# Side-chain swaps in a minibinder against pyridoxamine 5-phosphate oxidase

The target is pyridoxamine 5-phosphate oxidase from Microbacteriaceae.

Target sequence: MNAAIRAASPDTSVLTGPDCWELLRGADLARLAVVTPDGADILPVNYVVDAETLVFRTAPGQKLRELTAEPRVALEVDGVMGSMRWSVVVRGVAHRLDRDDEIEASGVLALVPANPAPKHNFVRVEPGRVSGRRFPTQR

Starting binder: SSSLSPEERRRSFEIAVAVLEARAGFFAERPSLDLSGFSPEEKEEAARLARNLDGPVFERFLEALS

In silico complex, binder last:
Amino acid sequence: MNAAIRAASPDTSVLTGPDCWELLRGADLARLAVVTPDGADILPVNYVVDAETLVFRTAPGQKLRELTAEPRVALEVDGVMGSMRWSVVVRGVAHRLDRDDEIEASGVLALVPANPAPKHNFVRVEPGRVSGRRFPTQR
Amino acid sequence: SSSLSPEERRRSFEIAVAVLEARAGFFAERPSLDLSGFSPEEKEEAARLARNLDGPVFERFLEALS
């Protein structure tokens, strides 16, 4: 990645919104924060970007029914580029995709194996706040 | 029971977001997260969530809290 870095400081720079979305499109693994009846949890999910939303598939056995009671979620995506590390956090509201045409249009089916297991659910995150940082790695 | 009130859900969410944001800060020279205002219960929840991320990052997270 060689997007323009706006910060004057070599320690950390703040990414623009477009830079954040470019980084998100180039990755496919996020850490998802959700709230369950027993408290918060953080889960790995694979995702695709559809316009300026994120769409992911739940793994078999993952129970995200709590989204109707607490739809606020956050996703963190990070990576390394040369001597720099970047991190993007998306806060948003999640809802389940129920319609086949919406699921197909999202591009999320690219995450489904060629011989898929039944009972997958697909979730769209509508972003409210997107923030990103880039910083040197020293460890 | 294991149900949370709406305020407890909001607070738990903010703790989880704080943990996610802190993860990135441990790769920088200056941590970006200040948990000094968290209650002991909230620090326990943050530690639980951080333990599920990365072991080495979690250990440095705890050092930053002390």

All structures and binding effects described here come from calculation, not experiment.

Variant 1. The starting binder, which serves as the first template, receives R10D, F13W and A16I in helix 1. Its Phe13 rests on target Val35, Arg72, Val73 and Ala74, while its Arg10 grazes target Arg72 and its Ala16 grazes target Ala33, Ala40 and Ile42. Predicted affinity decreases sharply, and no reliable complex emerges. Enlarging two neighbouring side chains may crowd the helix off the target's strands, although the charge reversal could also contribute.

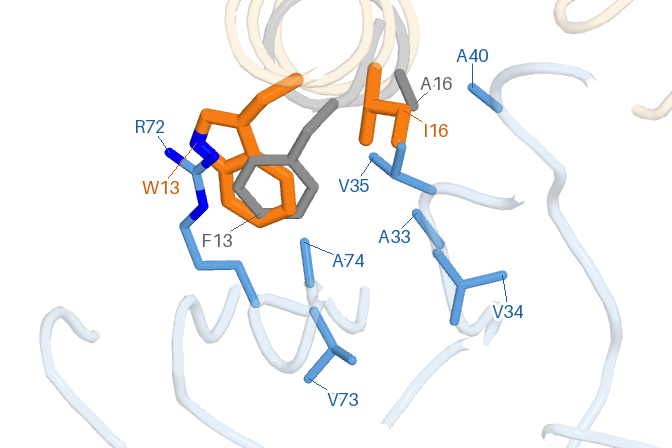
F13W and A16I near target Ala33, Val35, Ala40 and Arg72, with old side chains gray, new ones orange and target residues blue. The close-ups each come from a single predicted structure, whose polar contacts are dashed; the description keeps to bonds found in a majority of the models.

Variant 2. A16L and N52R enlarge two binder residues that make only glancing contact, Ala16 around target Ile42 and Asn52 at target Asp41. The variant ranks worse. Binder Leu16 meets target Ala33, Val34, Ala40 and Ile42, and binder Arg52 forms a salt bridge with target Asp41 and a hydrogen bond to the backbone of Ile42. However, binder Phe13 loses target Val35, so the added bulk may disturb the neighbouring fit.

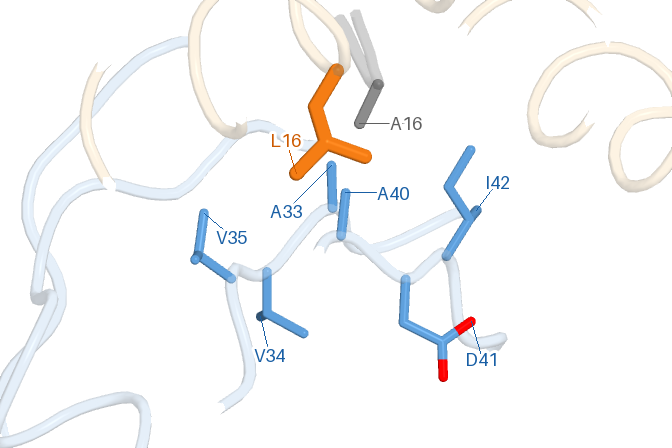
A16L beside target Ala33, Val34, Val35, Ala40 and Ile42.

Variant 3. G55P and F58G alter binder helix 3, where neither Gly55 nor Phe58 has a lasting contact with the target. The pair is predicted to improve binding, and this variant becomes the template. The new residues also stay clear of the target, so contacts do not explain the gain. Proline restricts the backbone and might steady the start of the helix, but the two swaps are not tested apart.

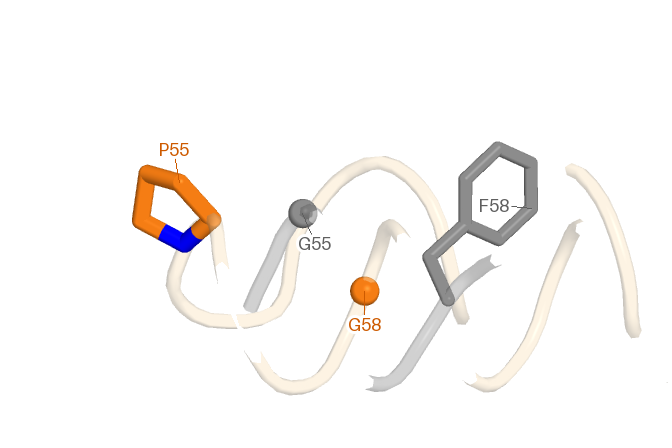
G55P and F58G, with no target residue near enough to be drawn.

Variant 4. A18V, A24V and F38Y come together. In the template, Ala18 has no stable partner, Ala24 lies against target Phe135, and the loop residue Phe38 touches target Ala3. The result is expected to be a much weaker binder. It docks differently, with its Val18 on target Arg91 and its Val24 and Tyr38 out of steady contact. Branched valines suit a helix less well than alanine and may fit poorly here, though no swap can be singled out.

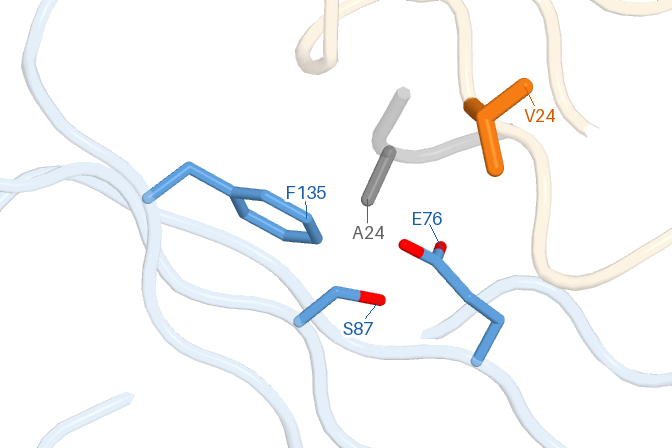
A24V with target Glu76, Ser87 and Phe135.

Variant 5. F27L and D54S replace binder Phe27, which leans on target Arg85, and binder Asp54, which forms a salt bridge with target Arg31. Together they are expected to reduce affinity. The binder shifts, its Leu27 contacting target Asp78 and Phe135 and its Ser54 hydrogen-bonding to target Arg31. A neutral hydroxyl is probably a poor substitute for the carboxylate, especially as the starting model places another positive charge, binder Arg23, near that arginine.

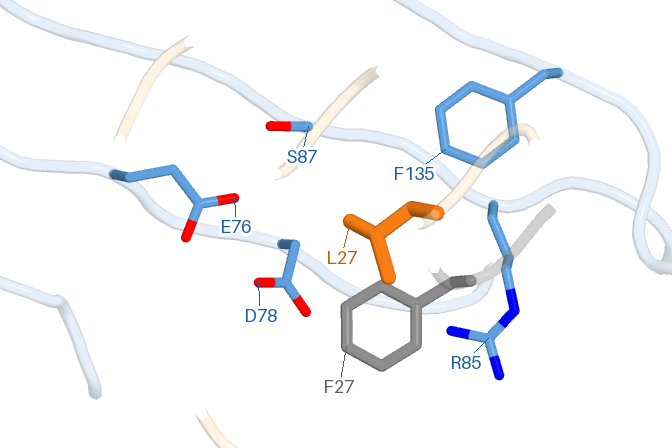
F27L near target Asp78, Arg85 and Phe135.

Variant 6. The swaps are A28P and L49R. Binder Ala28 touches target Phe135, and binder Leu49, in helix 2, covers target Ala40, Asp41 and Ile42. This variant ranks far worse and cannot be placed on the target with confidence. Proline may distort the end of helix 1, while arginine brings charge into a largely nonpolar contact; either could be enough.

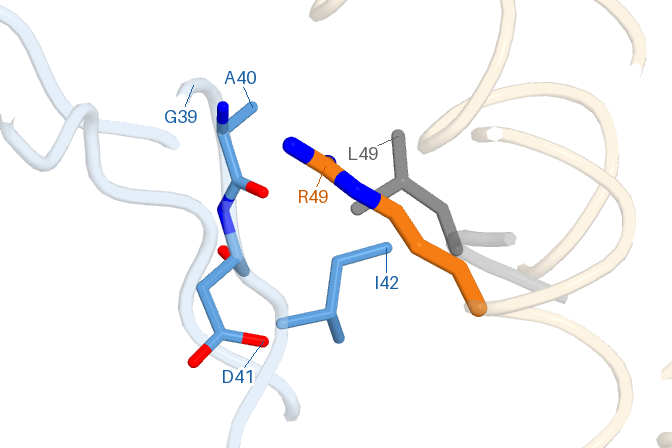
L49R, overlaid on the template's pose, beside target Gly39, Ala40, Asp41 and Ile42.

Variant 7. R10Y, F27M and D34N change binder residues that lie against target Arg72, Arg85 and Arg6, respectively. Predicted affinity is essentially unchanged, and the template is kept. Binder Tyr10 retains target Arg72 and adds a hydrogen bond to target Glu70, binder Met27 retains target Arg85, and binder Asn34 disengages. Elsewhere, contacts form with the target loop from Pro37 to Gly39, while binder Arg9 and Leu20 each give up some packing. The gains and losses may cancel.

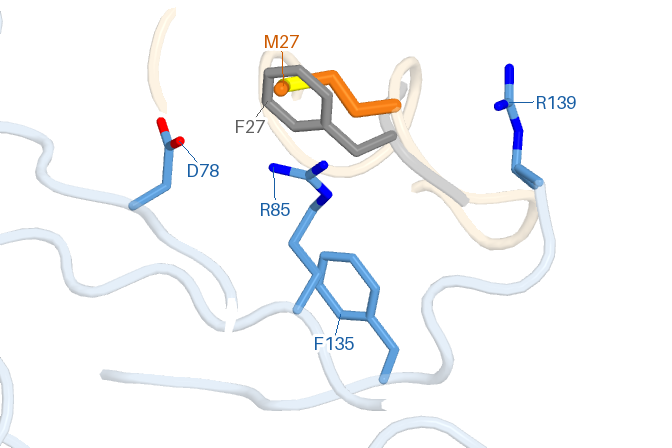
F27M with target Asp78, Arg85, Phe135 and Arg139.

Variant 8. V17A and F27A trim binder Val17, which sits on target Arg91, and binder Phe27, which sits on target Arg85. The pair is predicted to impair binding. Both alanines only brush the target, and the binder moves: its Glu21 gains a salt bridge to target Arg91, but its Arg9 loses one to target Glu70 and its Phe13 leaves target Val35. The removed bulk may have helped to position helix 1, though this variant cannot show which swap matters.

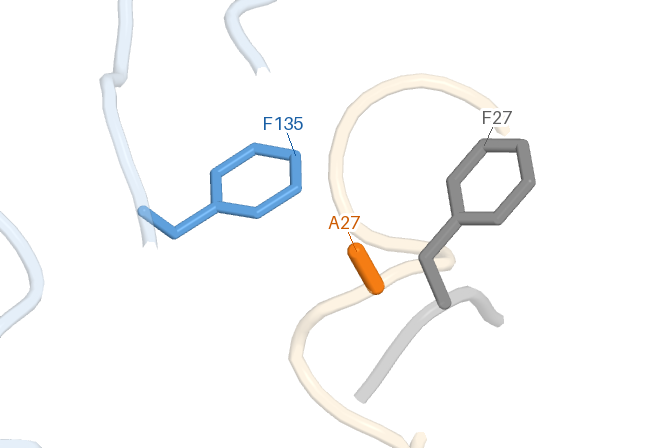
F27A near target Phe135, with the old binder overlaid on the new pose.

Variant 9. L20K is combined with F27W and F38K. Binder Leu20 nestles among target Ala33, Ile42, Ala74 and Glu76, while binder Phe27 and Phe38 touch target Arg85 and Ala3, respectively. Predicted affinity decreases greatly, with no dependable binding arrangement. Burying lysine's charge in a mostly hydrophobic patch is a plausible cause, even with an acid nearby, but the other swaps may share the cost.

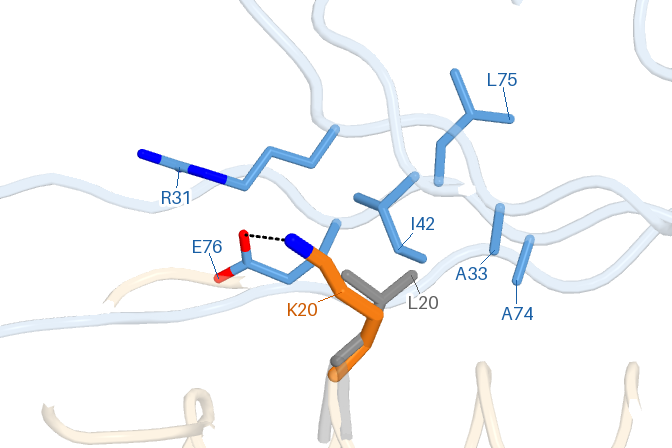
L20K among target Ala33, Ile42, Ala74 and Glu76.

Variant 10. R10W and V19I replace binder Arg10, which lies along target Arg72, and binder Val19, which contacts target Ile42. The variant is expected to be a stronger binder and becomes the template. Its Trp10 lies against target Arg72, while its Ile19 only skims target Ile5 and Ile42. Binder Leu4 gains a backbone-to-backbone hydrogen bond with target Pro37 and contact with Asp38, and binder Arg9 trades target Glu70 for Pro37. An indole probably suits the target arginine better than another positive charge does. Tyrosine brings no net gain in variant 7, however, and neither aromatic swap is tested alone.

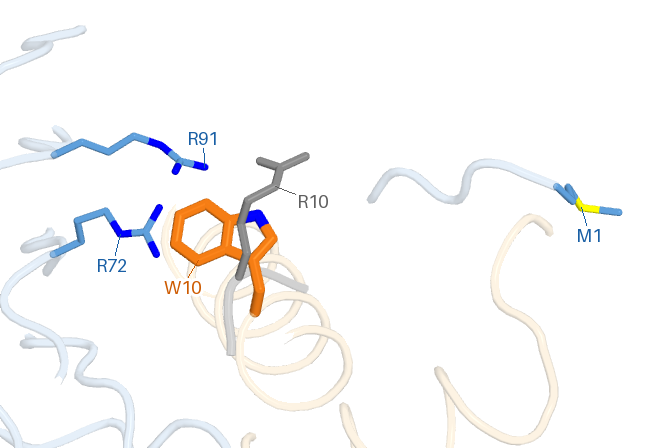
R10W with target Met1, Arg72 and Arg91.

Variant 11. E21D is paired with R48F. Binder Glu21 touches target Val89 and hydrogen-bonds through its backbone to target Arg133; binder Arg48 bonds to the backbone of target Ala40 and forms a salt bridge with target Asp41. Predicted affinity decreases. Binder Asp21 keeps the old contacts and adds a salt bridge to target Arg133, whereas binder Phe48 finds no steady partner. A backbone bond between binder Ser32 and target Ala7 also disappears. Loss of the arginine's polar interactions seems the likelier cause.

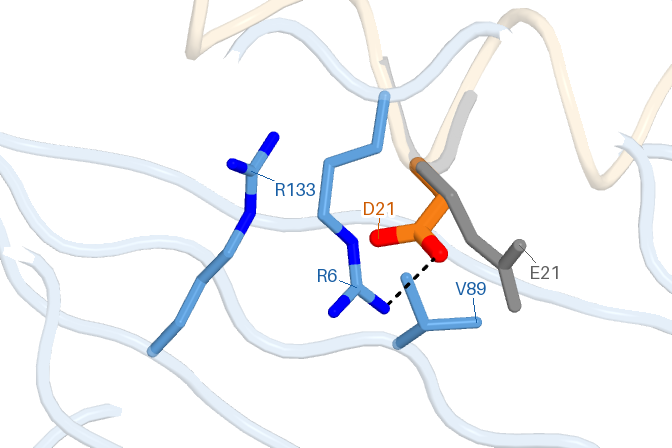
E21D beside target Arg6, Val89 and Arg133.

Variant 12. R9H and F13N alter successive turns of helix 1. Binder Arg9 lies across target Val35 and Pro37, and binder Phe13 covers target Ala33, Val35, Arg72 and Val73. The swaps are predicted to impair binding severely, leaving no trustworthy model of the complex. A small, polar asparagine probably cannot replace the phenyl ring on this nonpolar surface, and histidine lacks arginine's reach.

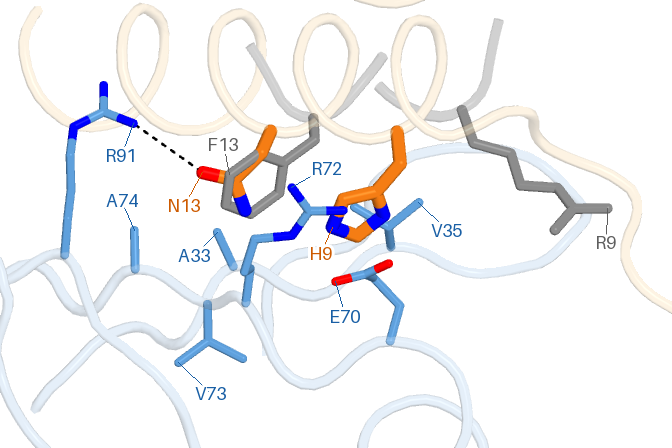
F13N and R9H near target Ala33, Val35, Glu70, Arg72 and Val73.

Variant 13. The swaps are E8R, E21N and F27A. Binder Glu8 has no lasting contact, and binder Glu21 meets target Val89 and Arg133. Binder Phe27 rests on target Arg85, with its backbone bonded to target Thr137 and Gln138. Predicted affinity increases, and the variant becomes the template. Its Arg8 remains free, its Asn21 keeps the backbone bond to target Arg133, and its Ala27 merely grazes target Arg85. Binder Ile19, Leu20 and Arg23 gain packing against target Ile42, Ala74 and Glu76, respectively, suggesting that the middle of the helix settles more closely. The ring at position 27 is dispensable here, which casts suspicion on V17A in variant 8, although the backgrounds differ.

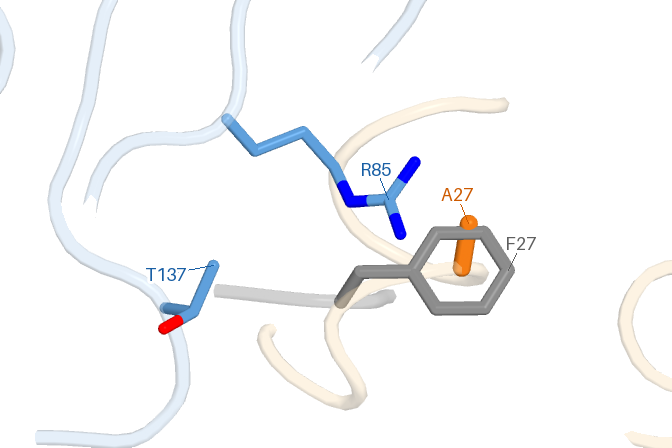
F27A with target Arg85 and Thr137.

Variant 14. E14Y and L35F replace binder Glu14, the salt-bridge partner of target Arg91, and binder Leu35, a loop residue without a stable target contact. The variant ranks far worse. Neither new ring engages the target, and the binder slides, its Leu4 losing the backbone bond to target Pro37 and its Arg9 returning to target Glu70. The lost charge pair may be what holds helix 1 in register.

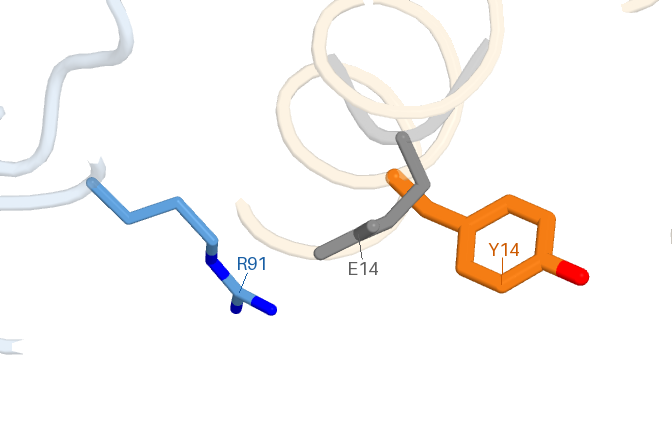
E14Y beside target Arg91.

Variant 15. F13P comes with S32D. Binder Phe13 sits on target Ala33, Val34, Val35 and Val73, while binder Ser32 lightly touches target Ile5. These swaps are expected to reduce affinity drastically, and no convincing bound position is found. Proline removes the aromatic surface and tends to break a helix, making it the more probable cause.

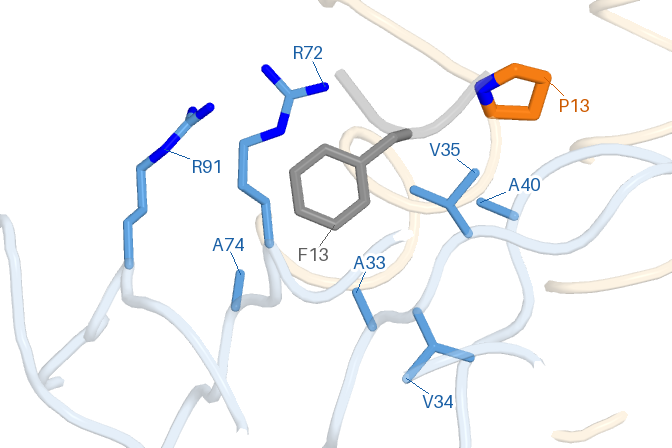
F13P, overlaid on the template's pose, near target Ala33, Val34, Val35 and Ala74.

Variant 16. L20E and S66G change binder Leu20, which contacts target Ile42, Ala74 and Glu76, and the binder's terminal Ser66, which has no steady partner. The variant is expected to be a far weaker binder, and its placement is uncertain. Glutamate would have to shed water beside the like-charged target Glu76. Taken with variant 9, this suggests that the site accepts neither charge.

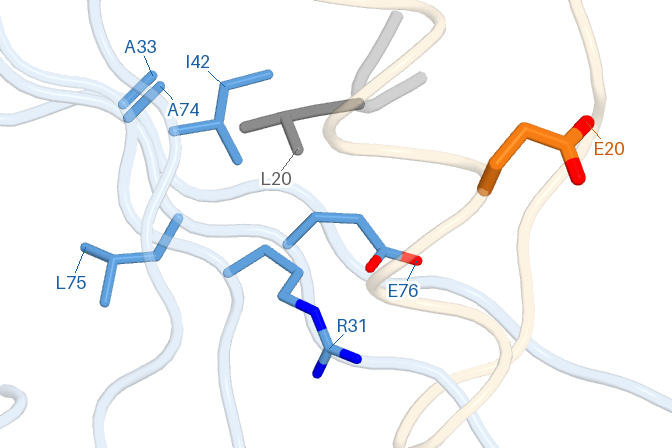
L20E, overlaid on the template's pose, among target Arg31, Ile42, Ala74 and Glu76.

Variant 17. L33Y and A64V replace binder Leu33, a loop residue against target Ile5, and binder Ala64, which makes no regular contact from helix 3. The variant ranks worse. Its Tyr33 reaches target Arg6 as well as Ile5, and its Val64 stays off the target. The contacts do not account for the decline.

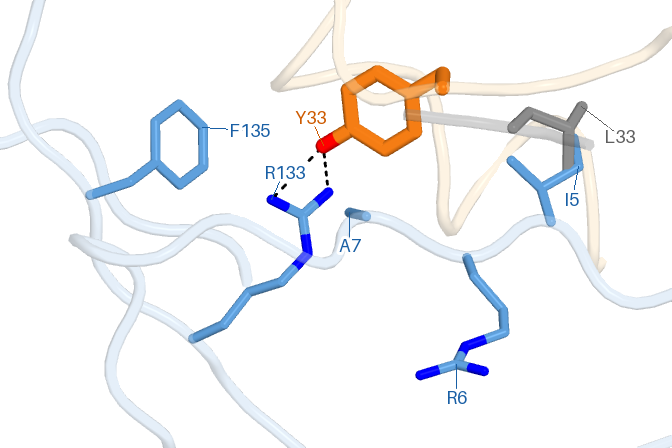
L33Y with target Ile5, Arg6, Ala7 and Phe135.

The best design overall is variant 13, which carries E8R, R10W, V19I, E21N, F27A, G55P and F58G. It ranks far better than the starting binder, and its interface is predicted with confidence.

Final binder: SSSLSPERRWRSFEIAVAILNARAGFAAERPSLDLSGFSPEEKEEAARLARNLDPPVGERFLEALS

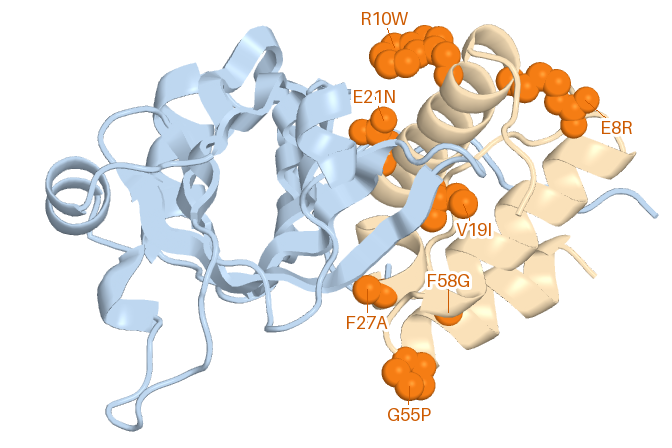
The final complex, with the target pale blue, the binder pale orange and side chains that differ from the start as orange spheres.

Against this target, the predictions favor a helix that lays a closely fitted nonpolar face across the strands. Binder Phe13 supplies a ring for target Ala33, Val34, Val35 and Val73, binder Leu20 an aliphatic group for target Ile42 and Ala74, and binder Val17 a contact with target Arg91. Small residues appear preferable at binder positions 16 and 24. From helix 2, binder Leu49 extends the hydrophobic cover over target Ala40 and Ile42.

Around this core, the models favor complementary charges: binder Glu14 with target Arg91, binder Arg23 with target Glu76 and Asp78, binder Arg48 with target Asp41, and binder Asp54 with target Arg31. Tryptophan at binder position 10 appears to suit target Arg72, and binder position 27 can be small.

The swaps to avoid, by these predictions, put charge at binder positions 20 or 49, replace its Phe13 with a larger, polar or helix-breaking residue, or remove the salt bridges made by its Glu14, Arg48 and Asp54. Added contacts alone do not ensure higher predicted affinity. Because every variant combines swaps, each of these single-position preferences remains an inference.